# Side-chain replacements in a nanobody directed at an HPt domain

A helical glutamate, flanked by other acidic side chains and a hydrophobic patch, marks the centre of this site on the HPt domain-containing protein of Neosynechococcus sphagnicola. The binder is a nanobody (VHH), numbered sequentially rather than by an antibody scheme. All structures here are predictions, and each outcome is computed from the modelled interface rather than measured.

Target sequence: MQEPSHQNDPPSENPINWEFLHQLSDGDTEFQMELLDVFVTDTQSNLDLIKTAIAAQDCRGVEQSAHRIKGASGSLGITAMQSVAATLEDQARDQQLTDAIELLSRLEWLLQTVEAAGSLAS

Starting nanobody: QVQLQESGGGLVQPGGSLTLSCAASGYTGSLLKDGWFRQAPGKENEGVAAIYGFTRKITYADSVKGRFTISRDNAKDTVYLRMNSLKPEDTAIYYCASIYLNREDFPLEKYWGQGTQVTVSS

In silico complex, binder last:
Amino acid sequence: MQEPSHQNDPPSENPINWEFLHQLSDGDTEFQMELLDVFVTDTQSNLDLIKTAIAAQDCRGVEQSAHRIKGASGSLGITAMQSVAATLEDQARDQQLTDAIELLSRLEWLLQTVEAAGSLAS
Amino acid sequence: QVQLQESGGGLVQPGGSLTLSCAASGYTGSLLKDGWFRQAPGKENEGVAAIYGFTRKITYADSVKGRFTISRDNAKDTVYLRMNSLKPEDTAIYYCASIYLNREDFPLEKYWGQGTQVTVSS
């Protein structure tokens, strides 16, 4: 299994669109941190559910949890995670879990990057 | 649909105290922010105090720090603002506002109360 693909350049290391979050939060910096903390917590839970669902070959479980990650990522403007979650959701809907562990690993890495970026901004 | 109802306003002499409450009714998602705002005649809305539901942080405007205390009773879905050492400058309509998150699909739902008048005068 290969680790998530990434670029040499730091732009892929900053997954958070702070301008988007500023607009979403009406400029409330504390609320921005609240949103990111909820996102990290909820997304970690959904990733854990995906891991369990993959082990059980539960395609519907993978699809449902990936759908929630896609929605949450999109609402916060975290487009890298939204894109990977959408791919995982689509494949699970088609009952194809061949790439699921790789996509899960990509999402786990991206979430760690989001968490790190959020901590540095606080 | 969440509805917010403020109460506890009134007329009070300088140096007096009031406690405002804001009761939420209806369906509620995950609470992200409960806040008190105020609008004095001819002035912009000012944030007075906030509780962030996930991080549990509390913030106050500098003008009320040390005099006002925000708290929440989660069992009653009610947020309070205890106001001590009231000054004529505190005269305003006080509004509660709440932001909830539907964690299934991550939309923010913002609600605003109708307001309660606080008047501080001799």

That glutamate, target E34, hydrogen bonds to the backbone of binder positions 53 to 55 in CDR2. Beside it, target F31 is surrounded by binder L32, K33, Y52, I99 and L108. Binder K33, K57, R103 and K110 form salt bridges with target D28, E30, D42 and D26, respectively.

## Step 1: Y to S at position 52, K to R at position 57

These CDR2 replacements rank far worse than the start. Y52 hydrogen bonds to target D28 and rests against E30, F31 and E34, while K57 pairs with E30. The variant cannot be placed reliably. Arginine preserves the charge, so the missing ring is the likelier cause, though the edits are not separated.

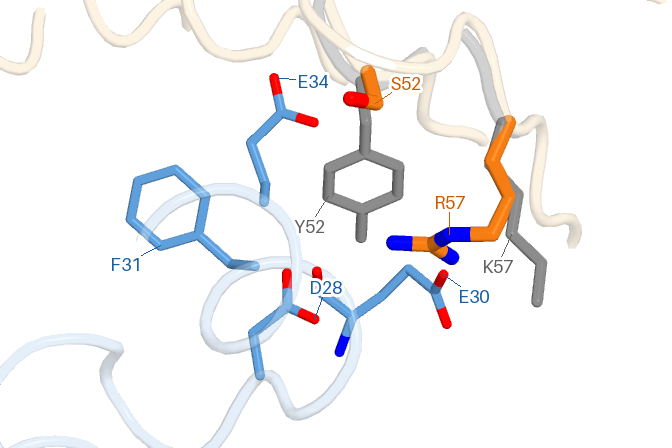
Y to S at position 52 and K to R at position 57, laid onto the earlier pose, with old side chains gray, new ones orange and target D28, E30, F31 and E34 blue. The close-ups each come from a single predicted structure, whose polar contacts are dashed; the text follows the consensus of the predictions, so the two can differ.

## Step 2: Y to V at position 52, R to Y at position 103

This pair underperforms badly in silico, and its binding mode is uncertain. Valine cannot supply the Y52 hydrogen bond to target D28, and tyrosine lacks the charge that R103 offers D42. Either loss could matter.

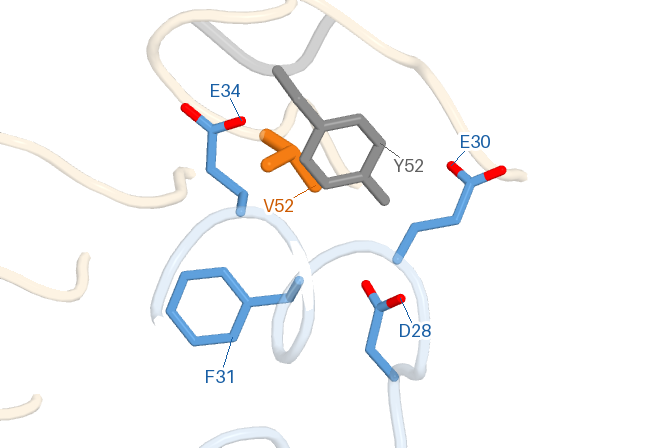
Y to V at position 52, beside target D28, E30, F31 and E34.

## Step 3: G to K at position 53, L to I at position 108

By the model, this variant is much less likely to bind. G53 meets target E34 through its backbone, and L108 in CDR3 lies against L24 and F31. A long charged chain or altered branching might disturb these contacts, but no dependable structure emerges to show how.

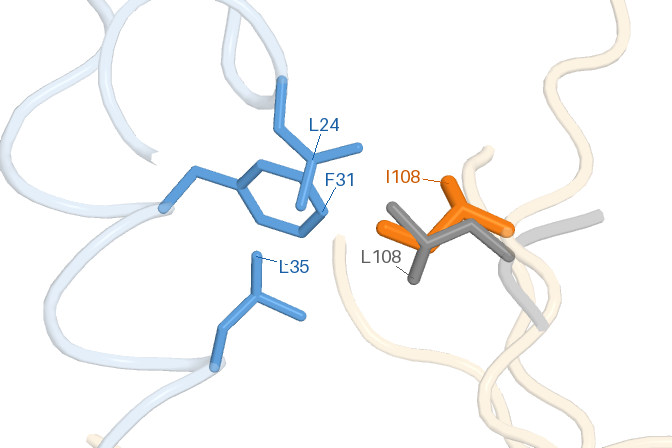
L to I at position 108, near target L24, F31 and L35.

## Step 4: Y to W at position 52

Tryptophan alone is predicted to destabilize the complex severely, leaving no trustworthy pose. Aromatic character appears insufficient: the larger ring lacks tyrosine's hydroxyl for target D28 and may fit poorly against E30 and F31.

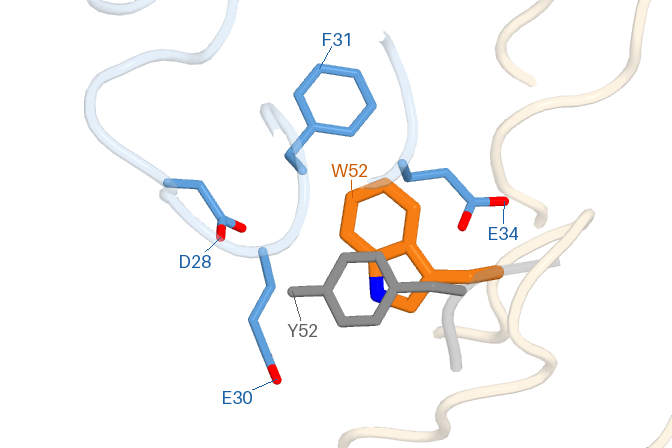
Y to W at position 52, facing target D28, E30, F31 and E34.

## Step 5: K to E at position 33, F to R at position 54

Together these replacements are predicted to be very harmful, and the binder's placement becomes unclear. K33 in CDR1 pairs with target D28, which glutamate would probably repel. F54 covers target E34, D37, V38 and T41, a helical surface that may suit a flat ring better than flexible arginine.

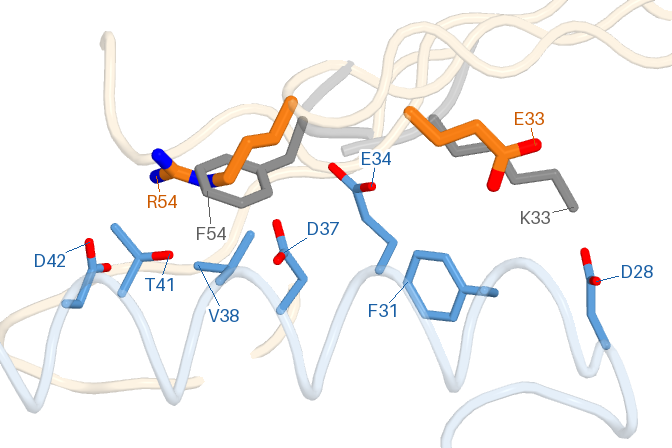
K to E at position 33 and F to R at position 54, with target D28, F31, E34, D37, V38 and T41.

## Step 6: Y to R at position 52, F to Y at position 106

The combination ranks far worse, with no reliable geometry. Arginine replaces the ring that lies on target F31. F106 in CDR3 sits among target V38, A72, S75 and L76, a mostly nonpolar pocket where an added hydroxyl could be costly to bury.

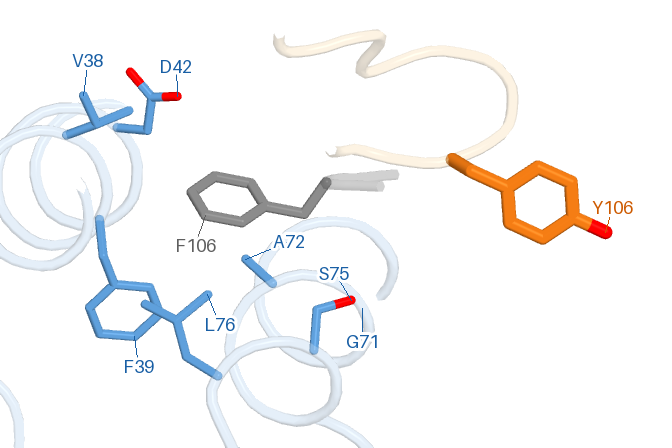
F to Y at position 106, laid onto the earlier pose near target V38, A72, S75 and L76.

## Step 7: I to L at position 99

This conservative CDR3 replacement strongly underperforms in silico. I99 touches target F31, while the leucine variant's contacts cannot be assigned. Since the two residues are isomers, shape or backbone preference probably matters more here than hydrophobicity.

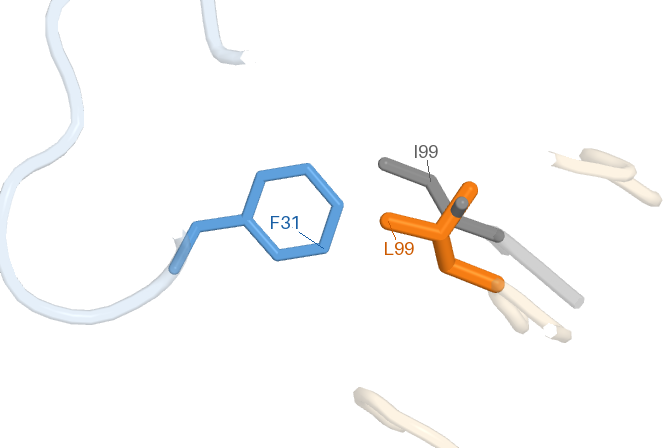
I to L at position 99, next to target F31.

## Step 8: T to A at position 55

Alanine makes binding far less likely, by the model, and yields no settled pose. T55 hydrogen bonds to target E34 through backbone and side chain and leans on E34 and D37. A lone methyl group may cover too little of this helix.

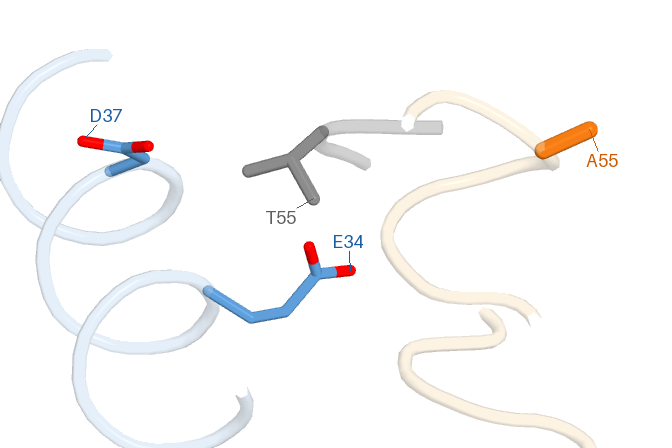
T to A at position 55, laid onto the earlier pose beside target E34 and D37.

## Step 9: T to P at position 59, F to M at position 106

This variant ranks worse, so the start remains the best design so far. T59 only grazes target E30, and proline makes no lasting contact. M106 keeps target A72 and L76 but trades V38 for F39. Elsewhere the G53 bond to target E34 and the L108 contact with F31 disappear, suggesting a wider disturbance from either edit.

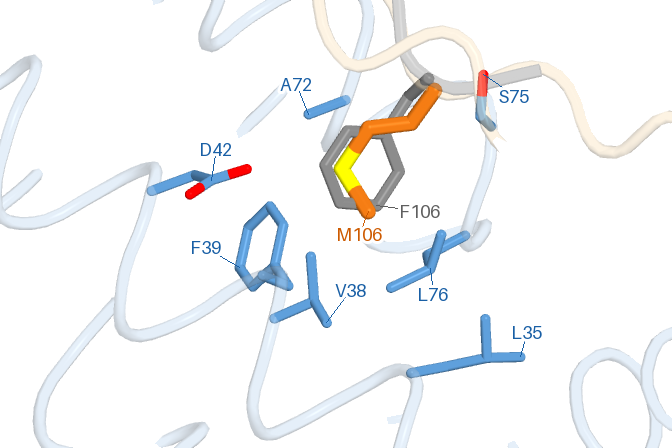
F to M at position 106, among target V38, F39, A72 and L76.

## Step 10: G to I at position 53

Isoleucine outperforms glycine in silico and is carried forward. The backbone bond to target E34 persists, while binder D105 gains a backbone hydrogen bond with target S75 and F106 reaches D42. The new side chain adds no target contact itself, so it may act by restraining the loop.

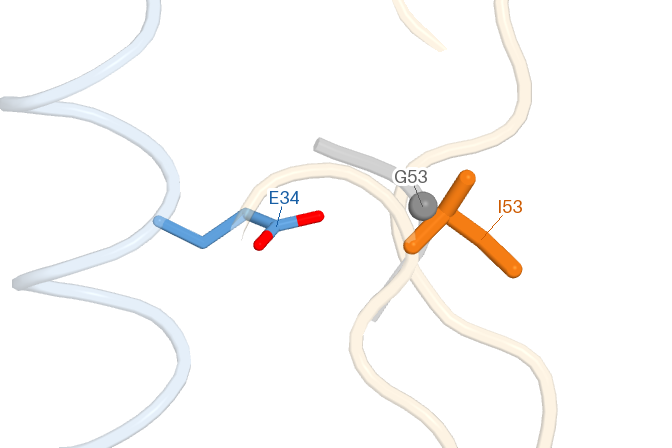
G to I at position 53, beside target E34.

## Step 11: F to Q at position 54, F to K at position 106

These replacements are predicted to destabilize the complex greatly, and no credible pose remains. Both original rings touch target V38, and F106 also meets F39, A72 and L76. Polar chains presumably cover these hydrophobic surfaces poorly.

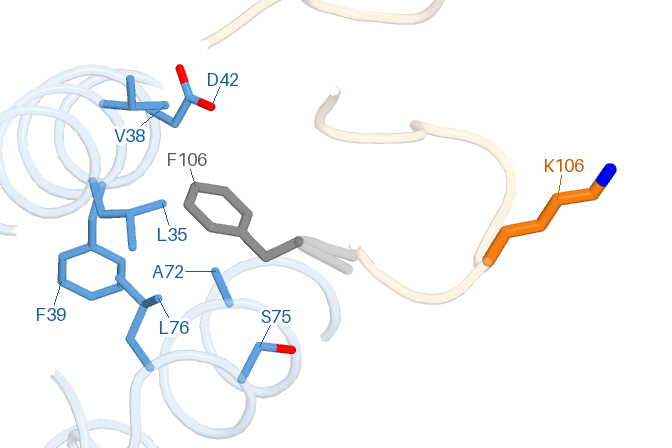
F to K at position 106, laid onto the earlier pose near target V38, F39, A72 and L76.

## Step 12: T to I at position 55, F to W at position 106

The pair ranks better and becomes the best design so far. I55 loses threonine's side-chain bond to target E34 but keeps the backbone bond and packing, so the hydroxyl appears dispensable. W106 occupies the same pocket, hydrogen bonds to target D42 and makes a backbone bond with S75, which binder D105 loses. The indole NH is a plausible contributor, although neither edit is tested alone.

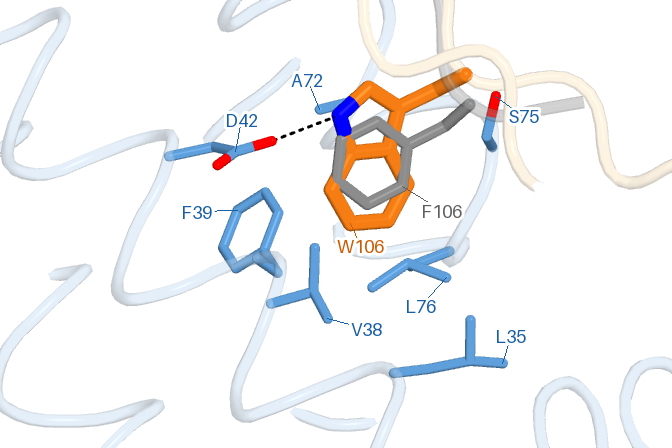
F to W at position 106, with target V38, F39, D42, A72, S75 and L76.

## Step 13: D to A at position 105, L to P at position 108

These CDR3 replacements are predicted to be harmful. Alanine gives up only a marginal contact with target S75, whereas proline loses L24 and F31 and keeps just L35. Binder R103 also parts from target D42, and new packing elsewhere apparently fails to compensate.

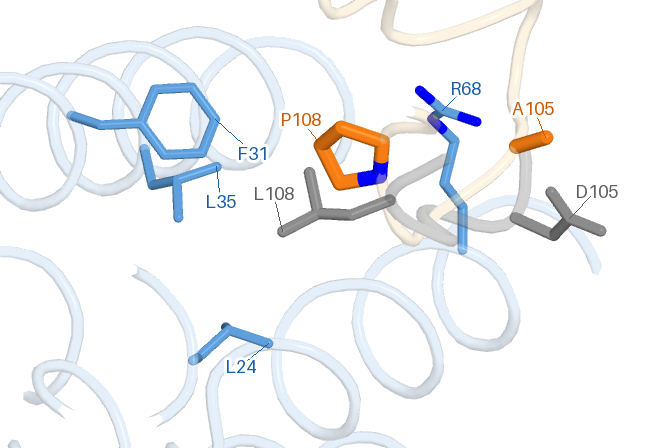
D to A at position 105 and L to P at position 108, with target L24, F31, L35 and R68.

## Step 14: F to L at position 54

Leucine ranks far worse than the best design so far. It retains target E34 and V38 but no longer reaches D37 or T41, and binder I55 also loses D37. This single replacement suggests that the ring's breadth matters beyond its hydrophobicity.

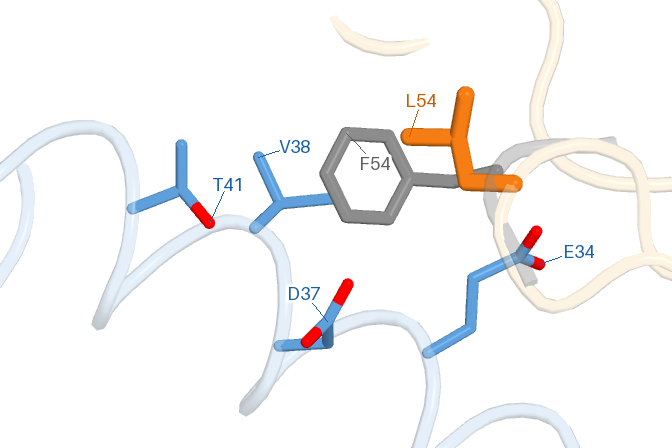
F to L at position 54, against target E34, D37, V38 and T41.

## Step 15: F to R at position 54, W to F at position 106

The variant underperforms by a wide margin in silico, and its pose moves. R54 touches only target E34, without the backbone bond, and F106 merely brushes G71 and A72. Binder K33 and Y52 lose their bonds to target D28. Phenylalanine occupies the pocket in earlier designs, which casts suspicion on the arginine without isolating it.

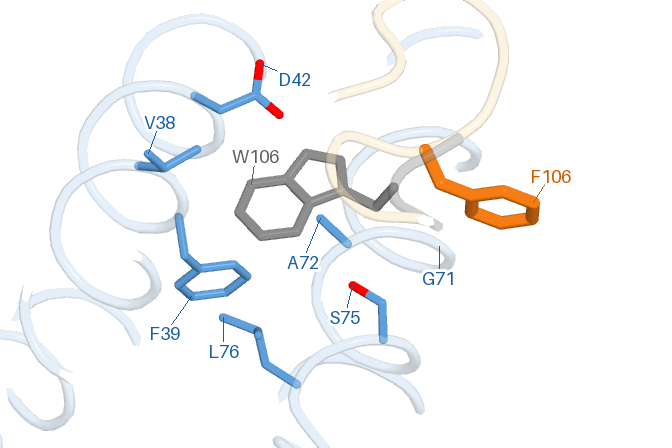
W to F at position 106, near target V38, D42, G71 and A72.

## Step 16: I to R at position 55, P to D at position 107

These replacements are predicted to stabilize the complex, and both are kept. R55 preserves the backbone bond to target E34, lies along M33 and forms a salt bridge with D37. That pairing may outweigh a lost bridge between binder E104 and target R68. Neither residue at position 107 contacts the target consistently, though an indirect effect is possible.

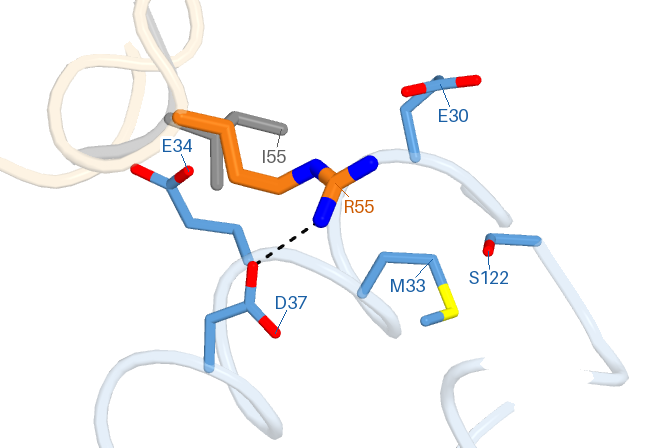
I to R at position 55, beside target M33, E34 and D37.

## Step 17: Y to K at position 52, R to W at position 55

By the model, this pair makes binding much less likely. K52 forms salt bridges with target D28 and E30 but lacks tyrosine's ring, while W55 forfeits the D37 bridge and the backbone bond to E34. Binder F54 and L108 also lose target T41 and F31, respectively. The added charge pairs seem unable to make up for the poorer fit.

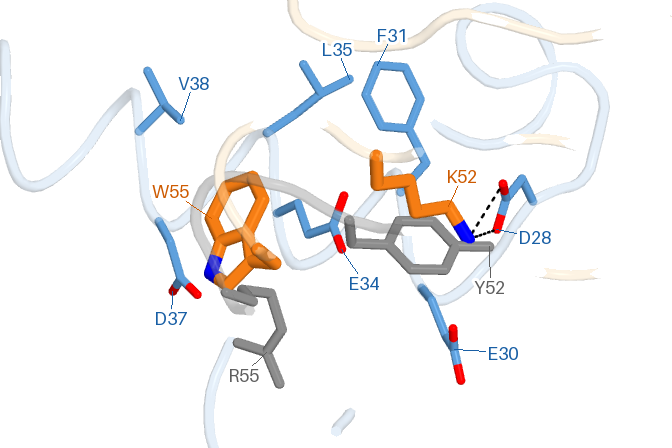
Y to K at position 52 and R to W at position 55, with target D28, E30, F31, E34 and D37.

## The resulting design and what the target favors

The overall best design comes from step 16 and ranks far better than the start, with a confidently predicted interface. It carries G to I at position 53, T to R at position 55, F to W at position 106 and P to D at position 107.

Final nanobody: QVQLQESGGGLVQPGGSLTLSCAASGYTGSLLKDGWFRQAPGKENEGVAAIYIFRRKITYADSVKGRFTISRDNAKDTVYLRMNSLKPEDTAIYYCASIYLNREDWDLEKYWGQGTQVTVSS

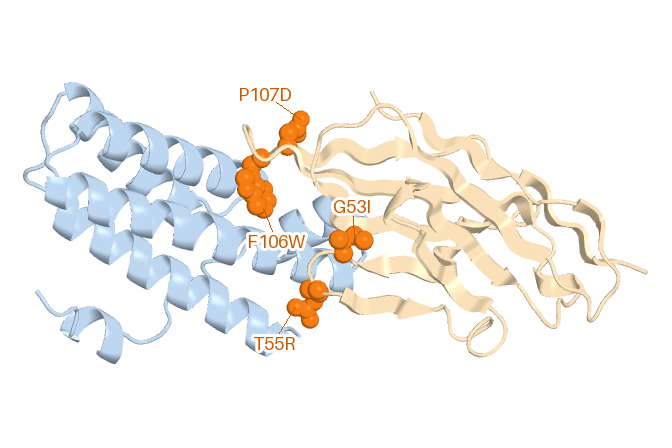
The final complex, with the target pale blue, the binder pale orange and side chains that differ from the start as orange spheres.

The predictions favor a CDR2 whose backbone holds target E34, with tyrosine at position 52 for D28, isoleucine at 53, phenylalanine at 54 spanning the helix, and arginine at 55 reaching D37. Position 106 suits a large aromatic residue, with tryptophan able both to fill the hydrophobic pocket and to bond to target D42. Binder I99 and L108 fit around target F31, while positive charges at 33, 57, 103 and 110 complement the acidic rim.

The predictions disfavor replacing Y52 or F54, trimming position 55 to alanine, and even exchanging I99 for leucine. On the less direct evidence of paired edits, an acid at 33, lysine at 106 and proline at 108 are also best avoided.